# Design review: an antibody Fv against a BAG domain-containing protein

The target is a BAG domain-containing protein, and the sequence used here may be a single domain of it.

Target sequence: MSEQLEEKKPKFDKEFSAKLFVALDNLALELATVEDENIRKSELYKRAQEVIKILKEIREKTTK

Starting Fv: VH: QVQLKESGPGLVAPSQSLSITCTVSGFSLKRSLVHWVRQPPGKGLEWLGVILSGGDTVYNSALMSRVSISKDNSKSQVFLKMKSLQTDDTAMYYCARQTREGPNSPWSLDYWGQGTSVTVSS VL: QAVVTQESALTTSPGETVTLTCRSSTGADLLGYPVNWVQEKPDHLFTGLIGGNGARVPGVPARFSGSLIGDKAALTITGAQTEDEAIYFCALRRTFVWVFGGGTKLTVL

Predicted complex (target, then binder):
Amino acid sequence: MSEQLEEKKPKFDKEFSAKLFVALDNLALELATVEDENIRKSELYKRAQEVIKILKEIREKTTK
Amino acid sequence: QVQLKESGPGLVAPSQSLSITCTVSGFSLKRSLVHWVRQPPGKGLEWLGVILSGGDTVYNSALMSRVSISKDNSKSQVFLKMKSLQTDDTAMYYCARQTREGPNSPWSLDYWGQGTSVTVSS
Amino acid sequence: QAVVTQESALTTSPGETVTLTCRSSTGADLLGYPVNWVQEKPDHLFTGLIGGNGARVPGVPARFSGSLIGDKAALTITGAQTEDEAIYFCALRRTFVWVFGGGTKLTVL
Repeated sequence: MSEQLEEKKPKFDKEFSAKLFVALDNLALELATVEDENIRKSELYKRAQEVIKILKEIREKTTK
Repeated sequence: QVQLKESGPGLVAPSQSLSITCTVSGFSLKRSLVHWVRQPPGKGLEWLGVILSGGDTVYNSALMSRVSISKDNSKSQVFLKMKSLQTDDTAMYYCARQTREGPNSPWSLDYWGQGTSVTVSS
Repeated sequence: QAVVTQESALTTSPGETVTLTCRSSTGADLLGYPVNWVQEKPDHLFTGLIGGNGARVPGVPARFSGSLIGDKAALTITGAQTEDEAIYFCALRRTFVWVFGGGTKLTVL
């Protein structure tokens, strides 16, 4: 059974983007406070930093 | 207990450089961010920059050509340097900690030093 | 470039509820910035009060609360006390960058 006609998709509006960017800021702060150098060298950490960088560039382009 | 204390020169001549040391205790610079903030006489607060746990820095874009922040984790010290000072750099200078003590605590500037007064005058 | 505005001064009495406000030039800036509150007591004694999600910093009395009222962030002191006489700064945070309001001087008479 398809429910596609009954569902509303989330809008990428100011409220949704504000939640996303607050979560992004919190993740960036968690990474910025990592003490363990092995975690900072890890692929997981590097991938998280790449995602943060891309999302910050998107924020710059969408919020002025 | 968490403490931060600034130590600086007090009086600086125009065009000279400023060096201030923030000595911390009761927490680790390896897990916390330390910010520098100043307050000119009779004015509000101006954020200068931050040093991250890993040593990277972010600066106020209006001041970034003149501001440098560094630290020595083993001495529990954070350093602020500013060059080319002018009279409008006269202010109280503070260091402040940004951390989260646990998953339910906010990211905030919870503890501040007492500040050190810097006067830029001939 | 957000301009952050606060009342310059407010007066209250012990036991009263008082609300301090903070706003940017647009309401969108508050949605994109965690709003924090910092207290300055004499002489130059700064402490954090409220974090960006409205949570109190550990050790801050329960009479302090942070909220959004319309297009403004608010700091409410429910049952003000004489030791609450201080300057209160709102602060917008974008990850590592902080922008402070001009501060509100609260007098408790």

The site is mostly helical. It runs from target K14 through D25, L29, E30, A32 and T33 to a loop at V34 and E35, with R40, K56 and R59 alongside. Numbering is sequential along each chain and follows no antibody scheme. All structures and binding outcomes here are computed, not measured.

In the starting design, which is the first lead, heavy-chain W107 lies across target L29, E30 and T33, and heavy-chain R100 forms a salt bridge with E30. Heavy-chain L33, L52 and S53 gather around target A32. Light-chain R93 and F96 meet target L29, while light-chain T95 hydrogen-bonds to target D25.

## Variant 1: heavy-chain S53K, light-chain T95S

Predicted binding, given heavy-chain S53K and light-chain T95S, drops sharply. In the current lead, heavy-chain S53 hydrogen-bonds to the backbone of target A32, an approach that may leave little room for lysine. T95S keeps the hydroxyl near target D25 but removes a methyl group. No reliable pose emerges, and the two effects cannot be separated.

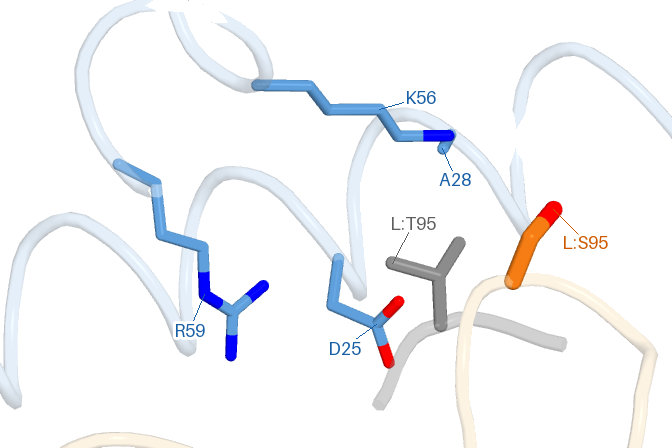
Light-chain T95S, with the old side chain gray, the new one orange and target D25, A28, K56 and R59 blue. Only one of the repeated predictions is pictured each time, with dashes for its possible hydrogen bonds; the text follows the consensus of the predictions, so the two can differ.

## Variant 2: heavy-chain S53L and R100Y, light-chain P34V and R93Q

It is through heavy-chain S53L and R100Y and light-chain P34V and R93Q that the binder is modified, and its predicted affinity falls steeply. The complex cannot be modelled with confidence. Leucine adds bulk beside target A32, tyrosine cannot form the salt bridge to target E30, and the light-chain substitutions alter side chains near target D25 and L29. Any of these could contribute.

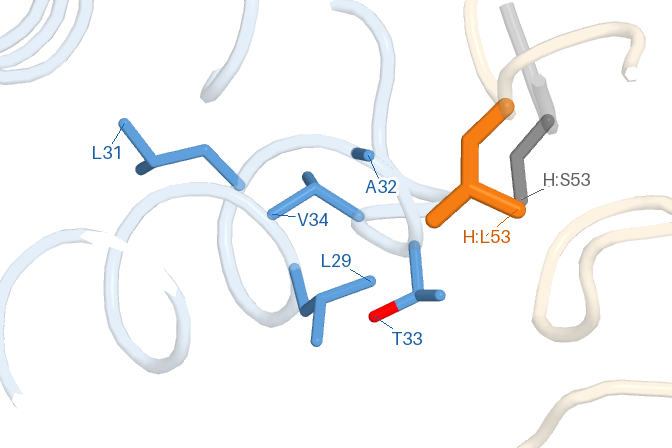
Heavy-chain S53L laid onto the lead's pose, beside target L29, A32 and T33.

## Variant 3: heavy-chain L52Q and S53R

Heavy-chain L52Q with S53R seems to diminish predicted affinity. Both original CDR-H2 residues contact target A32, whereas the variant's placement is uncertain. Like lysine and leucine, arginine may be too large for a position where the two backbones meet.

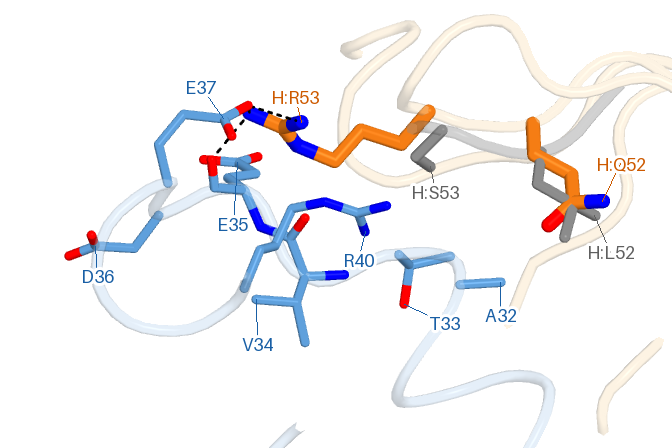
Heavy-chain L52Q and S53R near target A32, T33, E35 and R40.

## Variant 4: light-chain L31F and G32D

The binder is altered by light-chain L31F and G32D, and its modelled grip stays about as it was. The original CDR-L1 residues only graze the target around A18. Phenylalanine now rests against target K14, and aspartate brushes target S17 and R59. These peripheral contacts appear to add little, and neither substitution is kept.

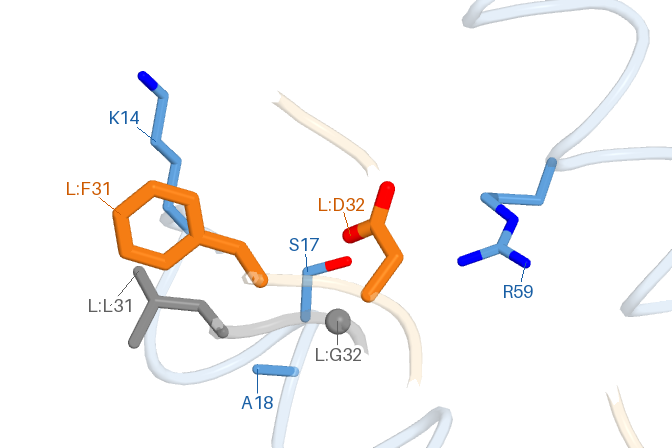
Light-chain L31F and G32D with target K14, S17, A18 and R59.

## Variant 5: heavy-chain L52Q and S53A

With heavy-chain L52Q and S53A, predicted binding rises, and this variant becomes the current lead. Glutamine takes over leucine's contact with target A32. Alanine gives up serine's side-chain hydrogen bond but keeps the backbone bond to A32 and the contact with target T33. Elsewhere, light-chain R93 gains a salt bridge to target D25, and heavy-chain R31 no longer rests on target E35.

Variant 3 differs only in having arginine at heavy-chain 53, so alanine is favored over it, probably for its size. The contribution of L52Q is not isolated.

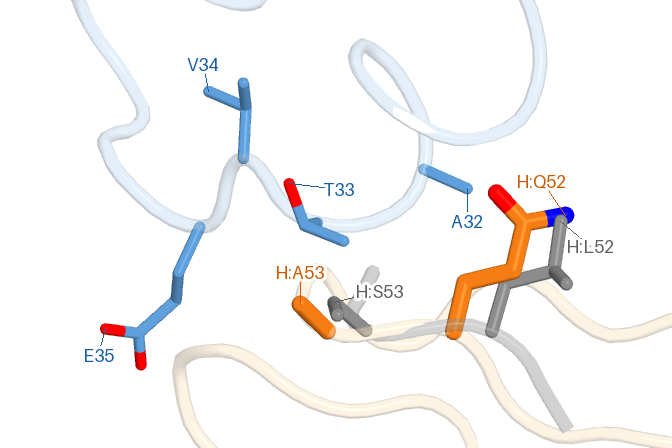
Heavy-chain L52Q and S53A beside target A32, T33, V34 and E35.

## Variant 6: heavy-chain L33A and R100H

Heavy-chain L33A and R100H modify the binder, and its computed affinity falls a long way. No dependable pose is found. Alanine would shrink leucine's nonpolar cover over target A32 and T33, while histidine, shorter than arginine and mostly neutral, would be a poorer partner for target E30.

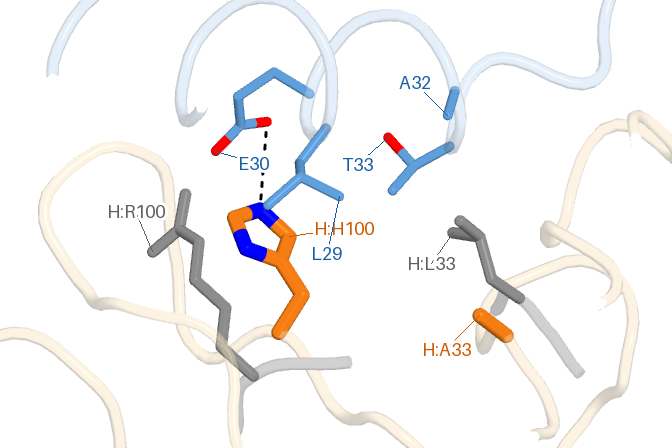
Heavy-chain L33A and R100H with target L29, E30, A32 and T33.

## Variant 7: heavy-chain R31S and S105G, light-chain L31R and T95N

Together, heavy-chain R31S and S105G and light-chain L31R and T95N seem to enhance predicted affinity, and all are carried forward. Light-chain 95 changes partners: threonine hydrogen-bonds to target D25, whereas asparagine, with its longer polar side chain, bonds to and leans on target K56. Light-chain P34 gains contact with target V22, and light-chain R93 trades its D25 salt bridge for a hydrogen bond to target N26.

Light-chain R31 only skims target K14 and A18, where leucine fits more closely. Heavy-chain 31 stays marginal, and heavy-chain 105 has no stable contact. T95N is thus a plausible contributor, but it is not tested alone.

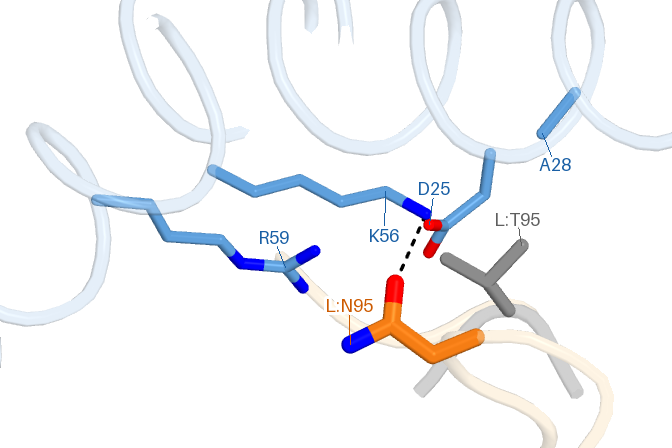
Light-chain T95N among target D25, A28, K56 and R59.

## Variant 8: heavy-chain S32A and W107Y

The binder is altered by heavy-chain S32A and W107Y. Its predicted grip is thereby greatly loosened. Tyrosine contacts target N26 and L29 and hydrogen-bonds to E30, but lacks tryptophan's contact with T33. S32A also removes a faint touch on target T33. The new hydrogen bond probably cannot replace the broad surface of the indole ring.

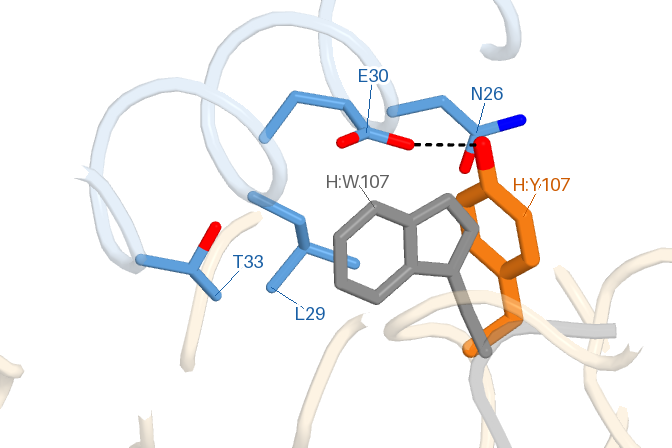
Heavy-chain W107Y against target N26, L29, E30 and T33.

## Variant 9: heavy-chain V58I, R100K and S108A, light-chain R94E

Expected binding, given heavy-chain V58I, R100K and S108A and light-chain R94E, drops. Glutamate turns a like-charge encounter with target R59 into a salt bridge, and lysine preserves the bridge to target E30. The light chain also gains other contacts with target D25 and R59.

However, heavy-chain R100's packing against E30, light-chain R94's bridge to target E60 and light-chain N95's hydrogen bond to target K56 all disappear. Heavy-chain 58 and 108 stay off the interface. These mixed changes do not clearly explain the decline.

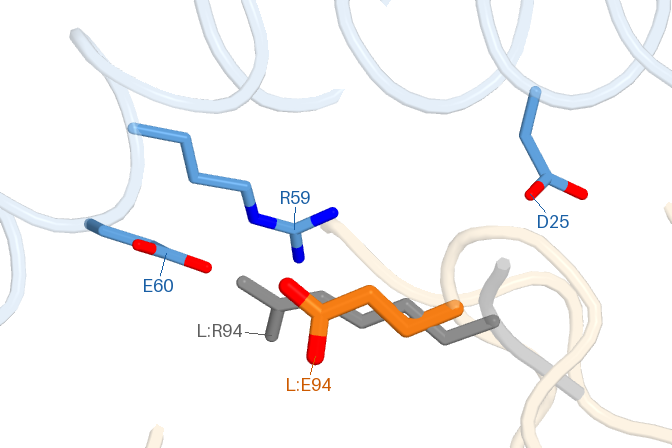
Light-chain R94E with target D25, R59 and E60.

## Variant 10: heavy-chain L33N and G54F, light-chain R31Q and G32Y

The binder is modified through heavy-chain L33N and G54F and light-chain R31Q and G32Y, and its predicted affinity falls markedly. Its position on the target is unresolved. Asparagine would put a polar group against target A32 and T33, and aromatic rings replace glycines lying near target R40 and A18. Lost packing and crowding are both possible, while R31Q alters only a glancing contact.

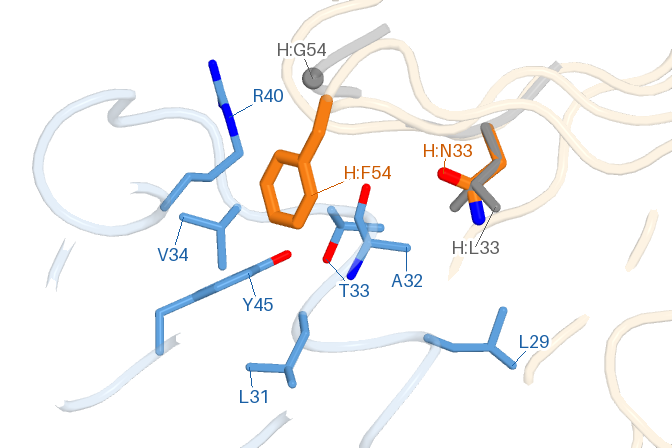
Heavy-chain L33N and G54F laid onto the lead's pose, near target A32, T33, R40 and Y45.

## Variant 11: heavy-chain W107L, light-chain P34V

Heavy-chain W107L with light-chain P34V seems to diminish modelled affinity greatly. Valine keeps proline's contact with target V22. Leucine still meets target L29 and E30 but does not reach T33, and a new contact between heavy-chain Q98 and target L29 apparently fails to compensate. Losing the large ring is the likelier cause.

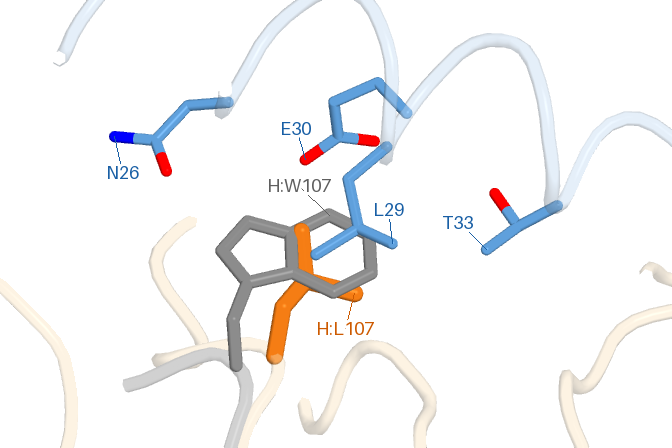
Heavy-chain W107L beside target N26, L29, E30 and T33.

## Variant 12: heavy-chain S31R and W107Y

Heavy-chain S31R and W107Y alter the binder, and its computed grip is much loosened. The restored arginine merely brushes target T33. Tyrosine again hydrogen-bonds to target E30 and misses T33, while light-chain P34 and R93 gain contacts with target D25. The same outcome with different accompanying substitutions points to the loss of tryptophan.

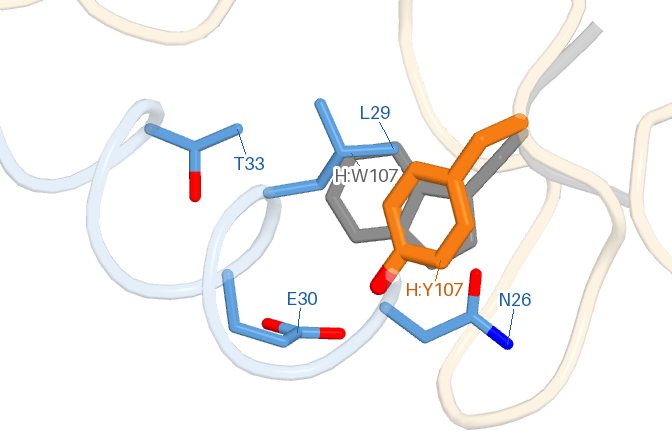
Heavy-chain W107Y with target N26, L29, E30 and T33.

## Variant 13: light-chain G32D and P34T

Given light-chain G32D and P34T, predicted binding rises, making this the current lead. Where glycine only grazes the target, aspartate forms a salt bridge with target K14. Threonine touches target V22 more lightly than proline. Light-chain N95 gains a backbone hydrogen bond to target D25, while light-chain R94 loses its packing against target R59 and its bridge to E60.

The new charge pair may help, but G32D is also present in variant 4, without that bridge or a predicted gain. Its effect may depend on its neighbors, or P34T may contribute by freeing the loop's backbone.

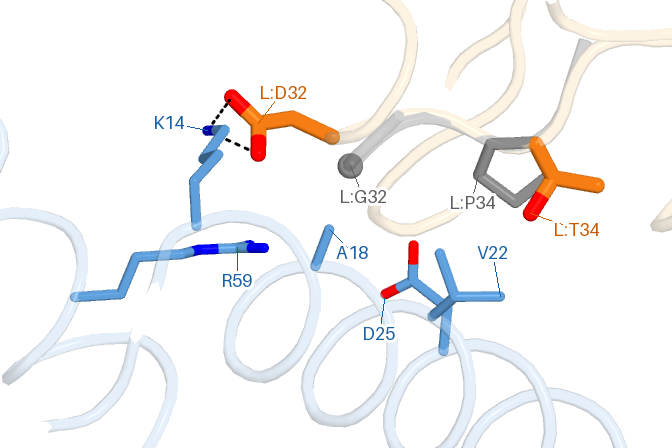
Light-chain G32D and P34T with target K14, A18, V22, D25 and R59.

## Variant 14: heavy-chain L33A and R100N

It is through heavy-chain L33A and R100N that the binder changes, and its expected affinity falls sharply, leaving no trustworthy pose. In the current lead, the leucine spans target L29, A32 and T33, and the arginine lies along target E30 and pairs with its charge. As in variant 6, shortening both probably strips the center of the interface, though their shares are unknown.

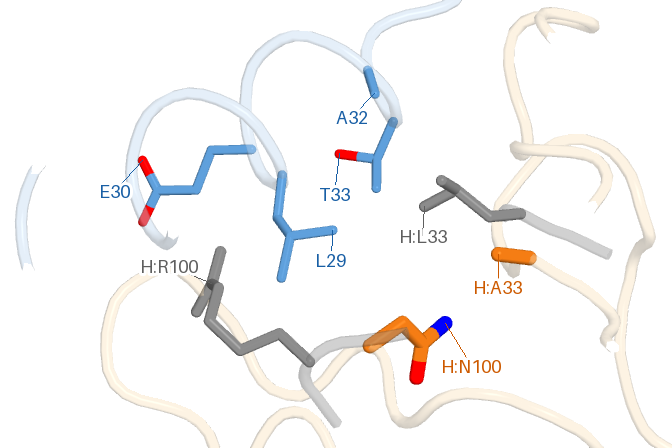
Heavy-chain L33A and R100N near target L29, E30, A32 and T33.

## Variant 15: heavy-chain T99S and S108A

Heavy-chain T99S and S108A seem to leave predicted affinity essentially intact, and the current lead stands. Neither CDR-H3 position holds a stable target contact before or after. Light-chain D29's packing against target K14 and light-chain D32's bridge to it both vanish, which suggests that they matter little.

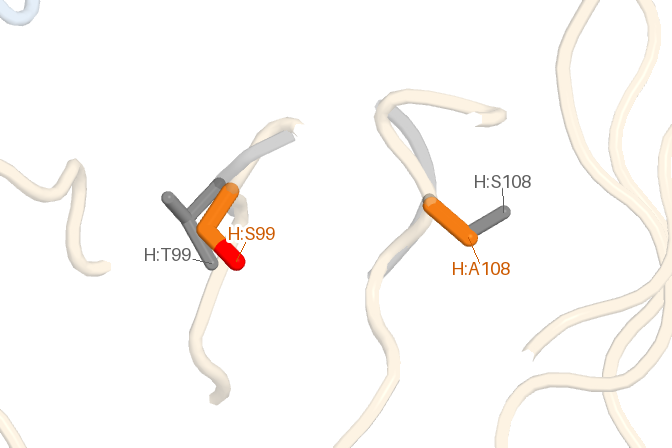
Heavy-chain T99S and S108A, with no target residue close enough to draw.

## Variant 16: heavy-chain S108A, light-chain D29S

The binder is altered by heavy-chain S108A and light-chain D29S, and its predicted grip is kept much as it was. Heavy-chain 108 remains off the interface. The new serine gives up aspartate's contact with target K14, and light-chain D32's salt bridge again goes without evident cost. Neither substitution is retained.

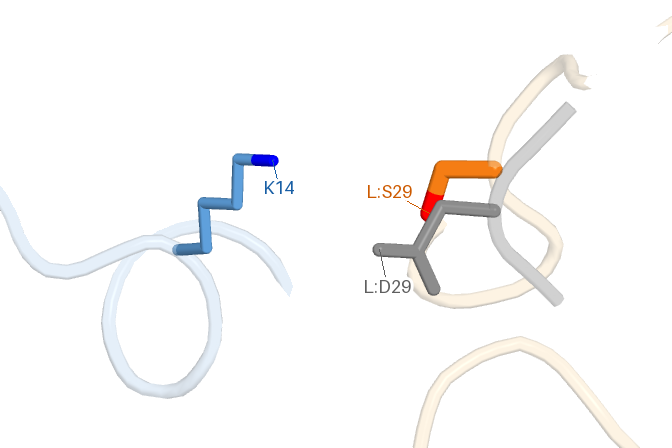
Light-chain D29S beside target K14.

## Variant 17: heavy-chain S31L and G54R

Modelled binding, given heavy-chain S31L and G54R, drops steeply. Both original residues have only slight contact with the target. Leucine now rests on target E35, and arginine lies against target R40 and hydrogen-bonds to Y45, but heavy-chain L33 loses target T33. Extra bulk at the rim may shift the central contacts, and placing two arginines together may add repulsion.

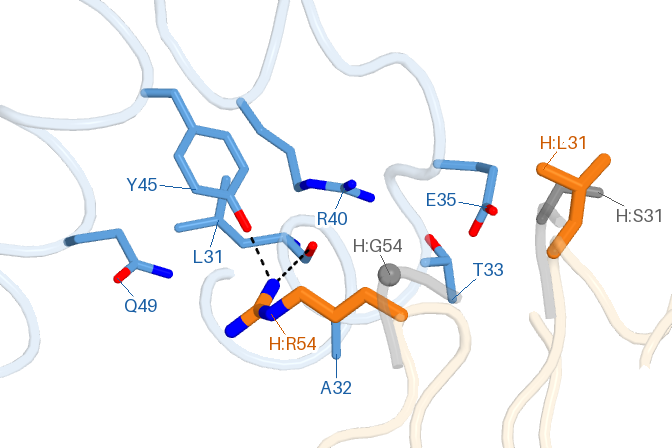
Heavy-chain S31L and G54R with target T33, E35, R40 and Y45.

## Variant 18: heavy-chain A53R, light-chain N95G

Heavy-chain A53R and light-chain N95G modify the binder, and its predicted affinity falls heavily. No convincing pose results. Arginine again brings bulk to the backbone contact with target A32, and glycine removes the side chain that engages target K56. Either or both could be responsible.

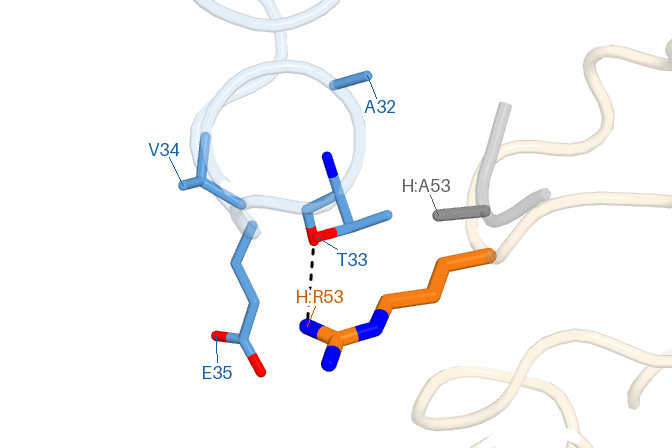
Heavy-chain A53R near target A32, T33, V34 and E35.

## The resulting design

Variant 13 is the best design overall, with a confidently modelled interface and far better predicted binding than the start. It carries heavy-chain R31S, L52Q, S53A and S105G, and light-chain L31R, G32D, P34T and T95N.

Final Fv: VH: QVQLKESGPGLVAPSQSLSITCTVSGFSLKSSLVHWVRQPPGKGLEWLGVIQAGGDTVYNSALMSRVSISKDNSKSQVFLKMKSLQTDDTAMYYCARQTREGPNGPWSLDYWGQGTSVTVSS VL: QAVVTQESALTTSPGETVTLTCRSSTGADLRDYTVNWVQEKPDHLFTGLIGGNGARVPGVPARFSGSLIGDKAALTITGAQTEDEAIYFCALRRNFVWVFGGGTKLTVL

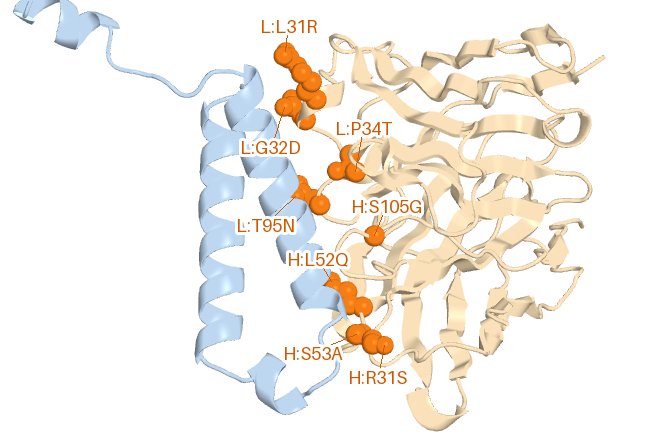
The whole complex, with the target pale blue, the binder pale orange and side chains that differ from the start as orange spheres.

## What this target wants from a binder

The predictions favor close cover of target L29, E30, A32 and T33. That means tryptophan at heavy-chain 107, a nonpolar side chain such as leucine at heavy-chain 33, and arginine at heavy-chain 100 to pair with E30. These preferences are inferred from combined substitutions. Heavy-chain 53 is best kept small, as alanine, with its backbone bonded to target A32. Light-chain F96 covers the same patch, though no variant tests it.

Around this center, the favored design uses polar side chains: light-chain N95 toward target D25 and K56, and light-chain R93 toward target N26. Acidic light-chain residues near target K14 are accommodated, but their contacts appear dispensable.

The predictions argue against bulk at heavy-chain 53 or 54, smaller replacements for heavy-chain W107, and shortening heavy-chain L33 and R100 together. Wherever a modelled variant gives up packing against target T33, new contacts elsewhere fail to rescue its predicted binding.